The target was the flagellar FliJ protein.

Target sequence: MTRKKRSQRLKPVQKLAGQGEKDASRALGQSQQALAEQEARLEQLRSYREEYRQMFEGKDRAVDPRRLRDERAFLARLDEVIRQQEGVVQSNMAEFEDKREGWIEARSRVNALDRAAERYRSGEQREQDKREQRDQDELAGRRSQD

Starting binder sequence: MKKESKEDKEKVLEAQSSLFRAIADAKSPEQKEELKKEIEKILKKYPDNPFIRRMAKPLLEIIDIL

In silico complex, binder last:
């Protein structure tokens, strides 16, 4: 009964590591998209805050004090929401960085296994070549006796 | 139409102020949902008013997080 070669025994491990790298790559892409969406929302909020500031500054100086108070209360609420969205962006950045590190680790495992498999395959081929050369030398020696 | 009446402008300013106050005071998701409905009603009532569109359309886009 012949045993499988080392390079053949590595193939299931390489397949598993390859799937792990693919899963990590997908998770990274999802976190990158989520971060981009939250960043776009933050920029939208900041843009609208500036538009409302300009709208409120363009009013007649005889503006009702009650309306001025309401406008200021709204801008304070919008500023609070912007601060909250800044926190959401920071949380999404941390998630993205975590997924990026996970992908780097998964990629490194794939590369390490590929290098090990190549070393085994190269050694196995050299051993097979030595065997074949010895067999040819024996055949040639047998022919010369005759 | 060259100019809105003074009465129409005052109605818009009062609606705007009332909406801004309500947004600043809203505490719950239920209150924000009612505000979203109010914003939609205002846009339907004044579909061609550029001041209302400028004021209200951004709110509708971000009300979920206000």
């Amino acid at each position: 009964m012949t045993r499988k070669k080392r390079s053949q025994r590595l193939k299931p491990v390489q397949k598993l590591a390859g799937q792990g790298e693919k899963d990590a790559s997908r998770a990274l892409g999802q976190s990158q998209q989520a971060l981009a969406e939250q960043e776009a929302r933050l920029e939208q909020l900041r843009s609208y805050r500036e538009e409302y500031r300009q709208m409120f500054e363009g009013k007649d100086r005889a503006v009702d004090p009650r309306r001025l108070r309401d406008e200021r209360a709204f801008l304070a609420r919008l500023d609070e929401v912007i601060r909250q969205q800044e926190g959401v962006v920071q949380s999404n950045m941390a998630e993205f960085e975590d997924k990026r590190e996970g992908w780097i680790e998964a990629r490194s495992r794939v590369n390490a296994l590929d290098r090990a498999a190549e070393r085994y395959r190269s050694g196995e081929q050299r051993e097979q070549d030595k065997r074949e050369q010895r067999d040819q030398d024996e055949l040639a020696g047998r022919r010369s006796q005759d | 139409m060259k100019k809105e009446s003074k009465e129409d402008k005052e109605k818009v300013l009062e609606a705007q102020s009332s909406l801004f106050r309500a947004i600043a005071d809203a505490k719950s998701p239920e209150q924000k949902e009612e505000l979203k409905k109010e914003i939609e009603k205002i846009l339907k009532k004044y579909p061609d008013n550029p001041f209302i569109r400028r004021m209200a359309k951004p709110l509708l886009e971000i009300i979920d997080i206000l």

Every structure and binding outcome below came from computation, not experiment.

## Step 1

The Gln16Glu/Ile65Leu variant was predicted to bind less avidly than the starting design, which remained the reference. In the binder's first helix, Glu16 formed salt bridges with target Arg61 and Arg67. In the third, Leu65 kept isoleucine's contacts with target Arg41 and Leu45 but lost Val81. Binder Leu13 and Phe20 also lost contact with target Arg67 and Tyr52, respectively, so lost packing may have outweighed the new charge pairs.

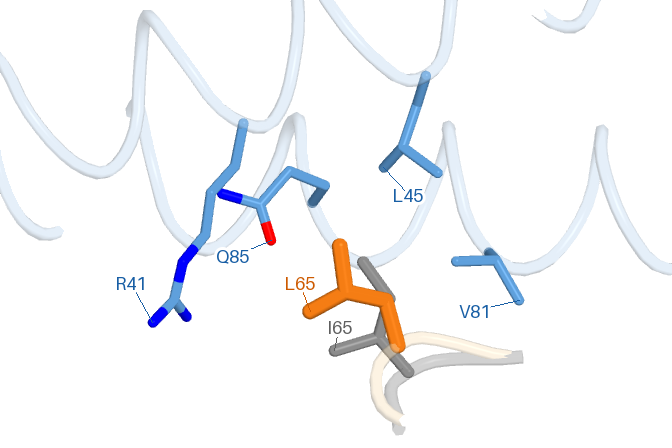
Ile65Leu beside target Arg41, Leu45 and Val81, with the old side chain gray, the new one orange and target residues blue. Dashes in these pictures mark polar contacts in a single prediction; the text goes by what most predictions agree on, which may be fewer bonds.

## Step 2

Glu14Gln, Ala24Arg, Leu59Arg and Leu66Gly were tried together; modelled binding dropped sharply. No reliable complex emerged. Binder Glu14 had paired with target Arg67, and Leu59 had rested against target Tyr52 and Phe74. Removing that charge pair and putting arginine on an aromatic surface were both plausible costs.

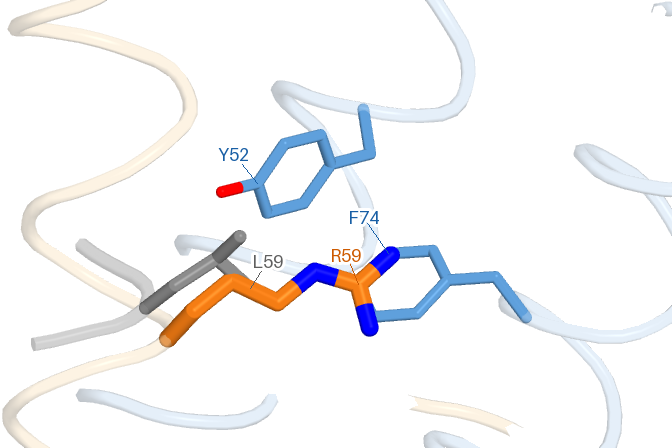
Leu59Arg, overlaid on the earlier pose, near target Tyr52 and Phe74.

## Step 3

Predicted affinity for the Pro58Lys/Ile65Leu variant went up, and it became the reference. In the third helix, Lys58 preserved proline's contact with target Tyr48 and added a salt bridge to target Glu51. Leu65 gave up target Val81 but reached Gln44 and Tyr48, and its backbone hydrogen-bonded to Arg41. Since Ile65Leu had also featured in step 1, its value probably depended on the accompanying change.

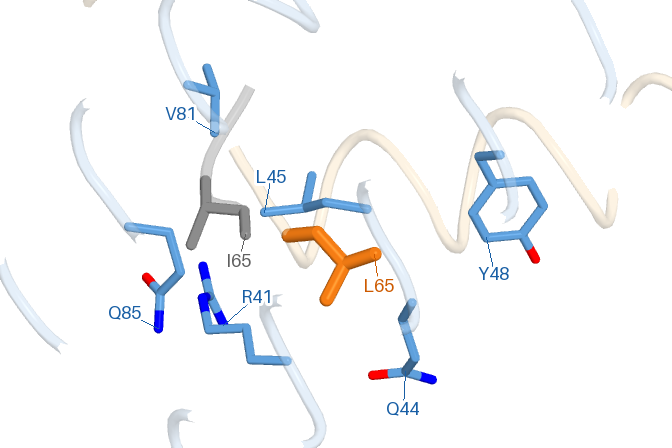
Ile65Leu among target Arg41, Gln44, Leu45, Tyr48 and Val81.

## Step 4

The Phe20Tyr/Ile23Ser/Glu61Asn/Leu65Pro variant was expected to bind far less avidly than the reference. It could not be placed with confidence. Binder Phe20 had nestled among target Tyr52, Phe56, Asp70, Glu71 and Phe74, with binder Ile23 also covering Phe74. Serine offered less hydrophobic surface, and proline may have distorted the third helix.

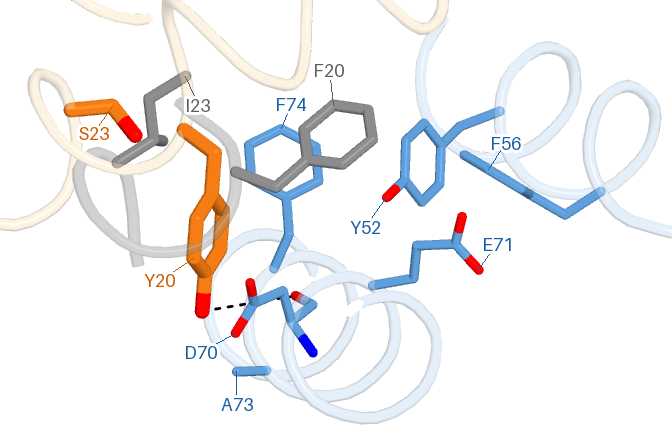
Phe20Tyr and Ile23Ser near target Tyr52, Phe56 and Phe74.

## Step 5

With Phe20Tyr, Arg21Gln, Lys27Tyr and Leu65Asp, binding fell steeply in the model. The binding geometry was uncertain. Glutamine could not reproduce binder Arg21's salt bridge to target Asp70, and aspartate was probably ill suited to Leu65's site against target Leu45 and Tyr48.

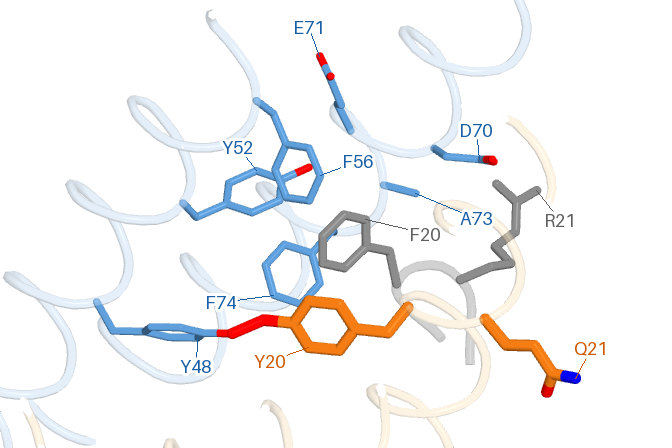
Phe20Tyr and Arg21Gln near target Tyr52, Asp70 and Phe74.

## Step 6

Predicted affinity for the Ala26Gly/Leu65Ile variant went down substantially. Gly26, in the binder's loop, lost alanine's backbone hydrogen bond to target Arg77, and neighbouring Lys27 lost contact with that arginine too. Ile65 retained target Arg41 and Leu45 but not Gln44 or Tyr48. A looser loop or isoleucine's different branching could each have contributed.

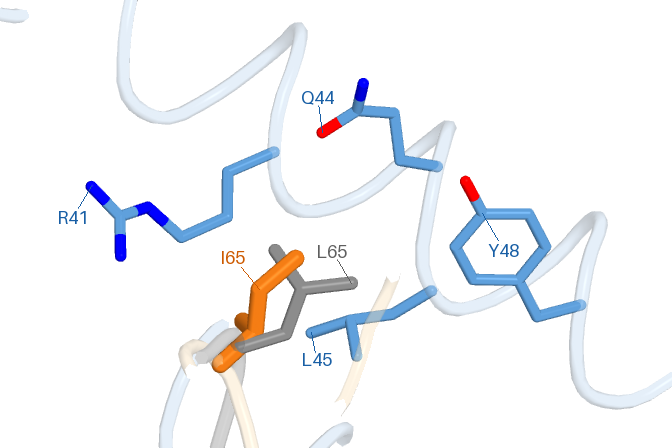
Leu65Ile beside target Arg41, Gln44, Leu45 and Tyr48.

## Step 7

The Glu14Pro/Ala26Ser/Ile62Lys/Leu65Tyr variant appeared likely to bind much less avidly than the reference. No dependable arrangement was found. Binder Ile62 had lain against target Tyr48, Tyr52 and Phe74, where lysine risked burying a charge. Pro14 removed a partner for target Arg67 and may have bent the first helix.

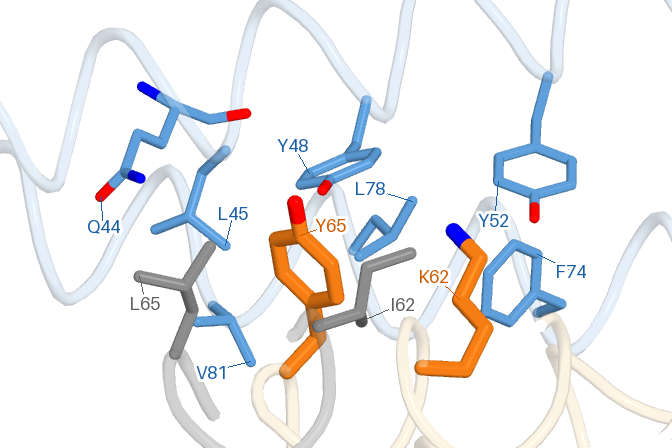
Leu65Tyr and Ile62Lys, overlaid on the earlier pose, near target Leu45, Tyr48, Tyr52 and Phe74.

## Step 8

Leu13Phe, Gln16Gly, Phe20Leu and Leu59Pro were combined; computed binding dropped markedly. The model did not settle on a complex. Binder Phe20 and Leu59 had both touched target Phe74. Leucine at 20 removed an aromatic ring, while glycine and proline may have destabilized the helices carrying those contacts.

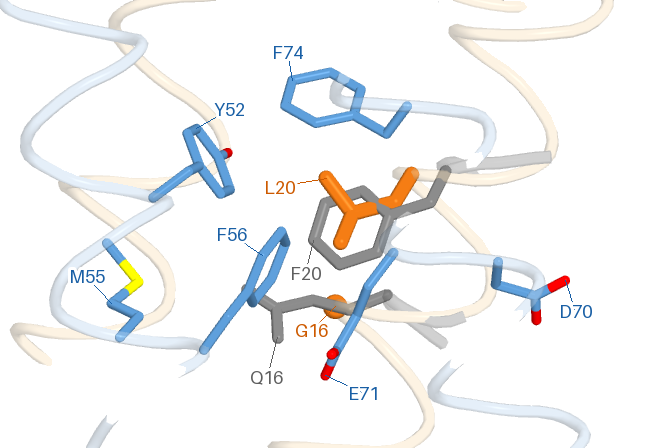
Phe20Leu and Gln16Gly near target Tyr52, Met55, Phe56 and Phe74.

## Step 9

Predicted affinity for the Glu10Arg/Phe20Lys variant was far lower. Arg10 lost glutamate's salt bridge to target Arg67, and binder Glu14's bridge disappeared as well. Lys20 paired with target Glu71 and hydrogen-bonded to Tyr52, but no longer touched Phe56 or Asp70. These polar gains apparently could not offset the losses.

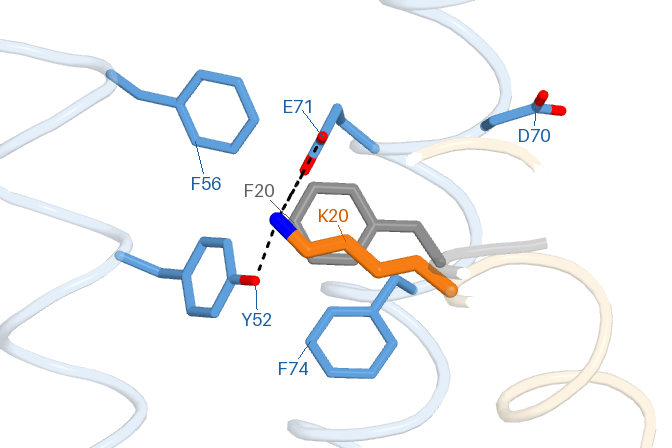
Phe20Lys among target Tyr52, Phe56, Glu71 and Phe74.

## Step 10

The Phe20Trp/Lys58Arg variant was predicted to bind far less avidly than the reference. Its position on the target was unresolved. Arginine kept the charge that binder Lys58 had offered target Glu51, making tryptophan's bulk in the Phe20 site the likelier problem, though neither change was tested alone.

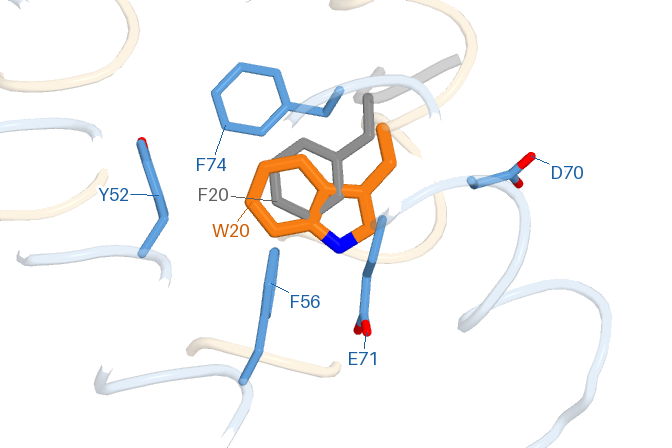
Phe20Trp near target Tyr52, Phe56 and Phe74.

## Step 11

Val12Tyr, Gln16Glu, Ile63Leu and Leu66Ile were tried together; modelled binding rose, and the variant became the reference. Binder Gln16 had only grazed target Tyr52 and Met55, whereas Glu16 paired with target Arg67, replacing bridges from binder Glu10 and Glu14. Binder Leu13 gained a backbone hydrogen bond to Arg67, and binder Lys27 a salt bridge to target Glu80.

Binder positions 12 and 63 made no lasting contact before or after, and the terminal Ile66 still touched target Val81. Glu16 was a plausible contributor, but step 1 showed that it did not guarantee a gain.

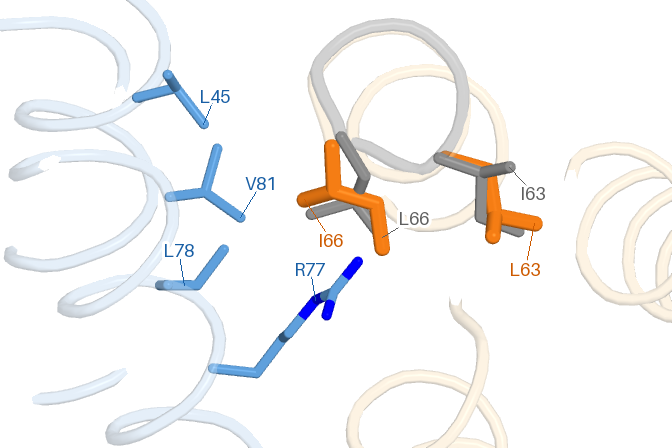
Leu66Ile and Ile63Leu near target Leu45, Leu78 and Val81.

## Step 12

Predicted affinity for the Phe20Met/Ala24Arg/Met55Phe/Lys58Tyr variant went down. Met20 lost target Phe56, which binder Phe55 now touched. Arg24 exchanged alanine's contact with target Ala73 for a salt bridge to Asp70, but sat near the like-charged Arg69. Tyr58 touched more of the target's aromatic surface yet surrendered the bridge to Glu51. Broader packing apparently did not compensate.

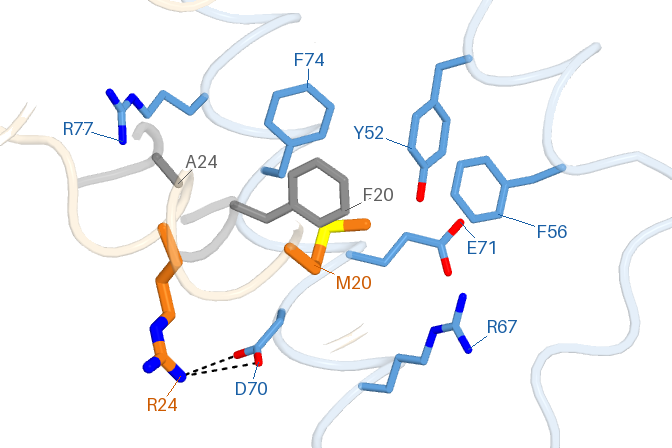
Phe20Met and Ala24Arg near target Tyr52, Phe56, Asp70 and Phe74.

## Step 13

The Leu59Phe/Asp64Ala variant was expected to bind about as well as the reference, which was retained. Phe59 added target Tyr52 to leucine's contact with Phe74. Ala64 lost a backbone hydrogen bond to target Arg41, and binder Leu13 and Ser17 also lost hydrogen bonds. Gains and losses may have cancelled.

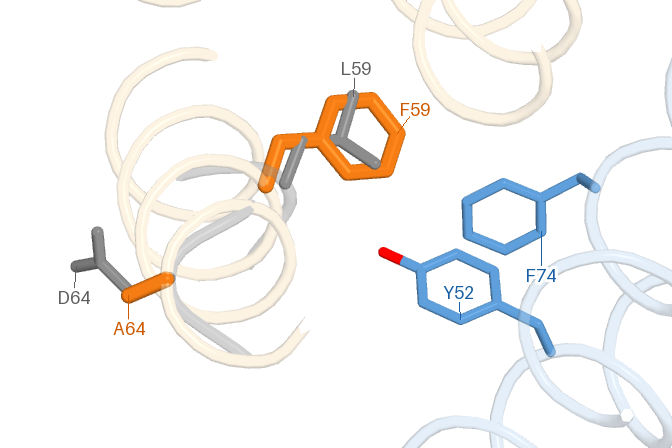
Leu59Phe and Asp64Ala, shown with target Tyr52 and Phe74.

## Step 14

With Phe20Met, Ala24Val, Ile62Phe and Leu65Asp, computed binding fell sharply. The binder shifted: Met20 moved toward target Arg77, Leu78 and Val81, and Val24 to Arg41 and Leu45. Phe62 lost target Tyr52 and Phe74, while Asp65 kept only Tyr48. Altering several hydrophobic contacts at once probably dislodged the first helix, which lost its bonds to target Arg67 and Ser17's partner, target Asp70.

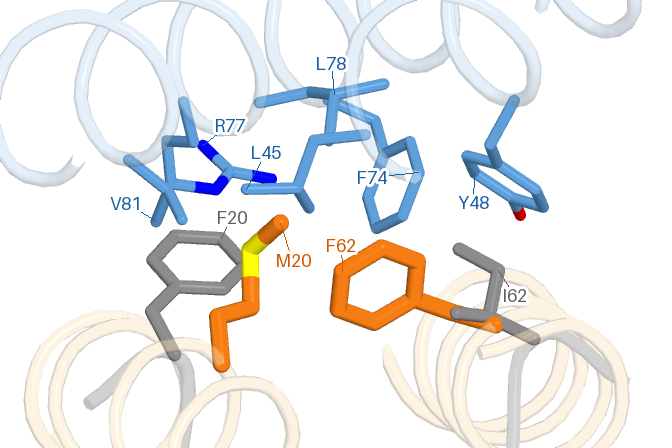
Phe20Met and Ile62Phe, with the old binder overlaid on the new pose, near target Leu45, Tyr48, Phe74 and Leu78.

## Step 15

Predicted affinity for the Ser17Pro/Lys27Leu/Leu59Phe/Leu65Ile variant dropped greatly. No credible binding mode emerged. Binder Ser17 had hydrogen-bonded to target Asp70, and Lys27 had paired with target Glu80; neither replacement side chain could do so. Phe59, tolerated in step 13, was a less likely cause.

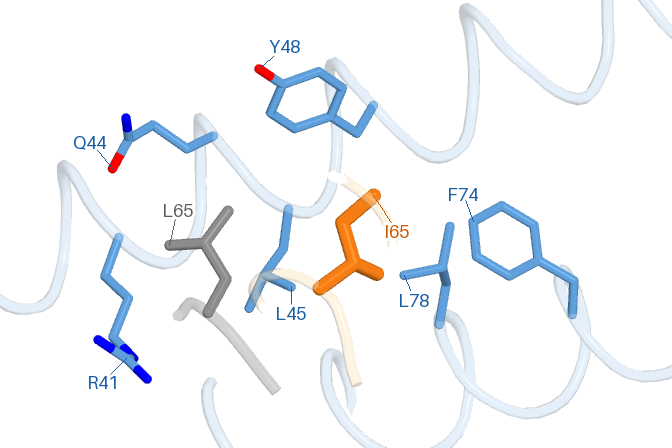
Leu65Ile, overlaid on the earlier pose, near target Gln44, Leu45 and Tyr48.

## Step 16

The Leu13Tyr/Glu16Tyr/Phe20Tyr/Ala24Tyr variant was predicted to bind much less avidly than the reference. Tyr13 turned from target Arg67 to Arg61, and Tyr16 lost the Arg67 salt bridge. Tyr20 kept all of phenylalanine's partners. Tyr24 reached target Arg77, while binder Lys27 lost its packing there and its bridge to target Glu80. The missing polar contacts offered a likelier explanation than the ring at 20.

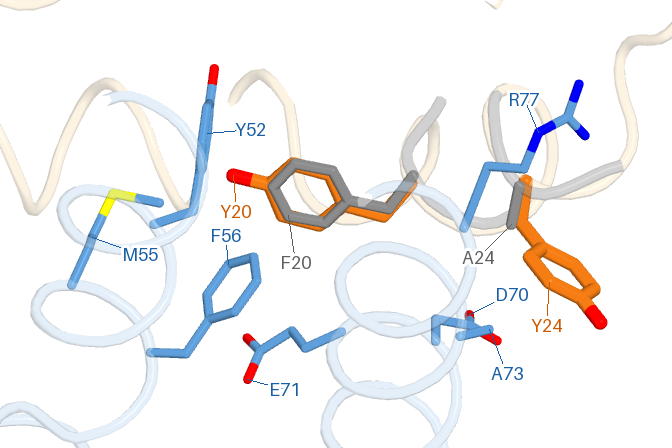
Phe20Tyr and Ala24Tyr near target Tyr52, Phe56, Ala73 and Arg77.

## Final design and target preferences

The step 11 variant was the best overall, with a confidently modelled interface and far better predicted binding than the start. It carried Val12Tyr, Gln16Glu, Pro58Lys, Ile63Leu, Ile65Leu and Leu66Ile.

Final sequence: MKKESKEDKEKYLEAESSLFRAIADAKSPEQKEELKKEIEKILKKYPDNPFIRRMAKKLLEILDLI

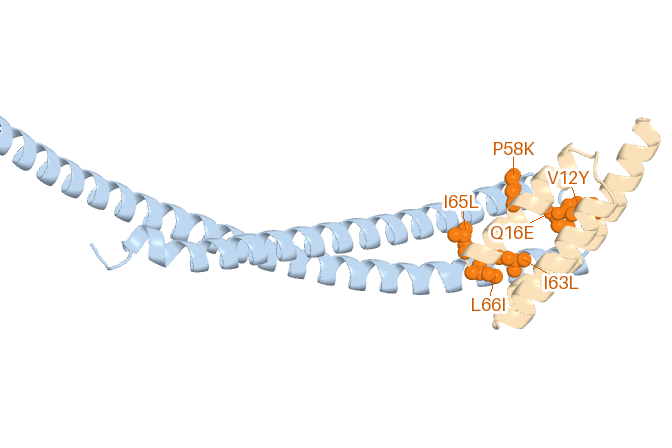
The final complex, with the target pale blue, the binder pale orange and side chains that differ from the start as orange spheres.

The predictions favored a hydrophobic centre, with binder Phe20, Ile23, Leu59 and Ile62 covering the target's aromatic patch around Tyr52 and Phe74, and binder Leu65 against target Leu45 and Tyr48. Position 59 appeared to accept phenylalanine too. Around this centre they favored complementary polar groups: an acid at binder 16 for target Arg67, Ser17 and Arg21 for target Asp70, Lys27 for target Glu80 and Lys58 for target Glu51.

Changes always came in groups, so individual effects remained inferences. With that limit, the predictions argued against replacing binder Phe20, putting charges at hydrophobic positions 59, 62 or 65, introducing proline into the helices, or trading the surrounding salt bridges for aromatic bulk.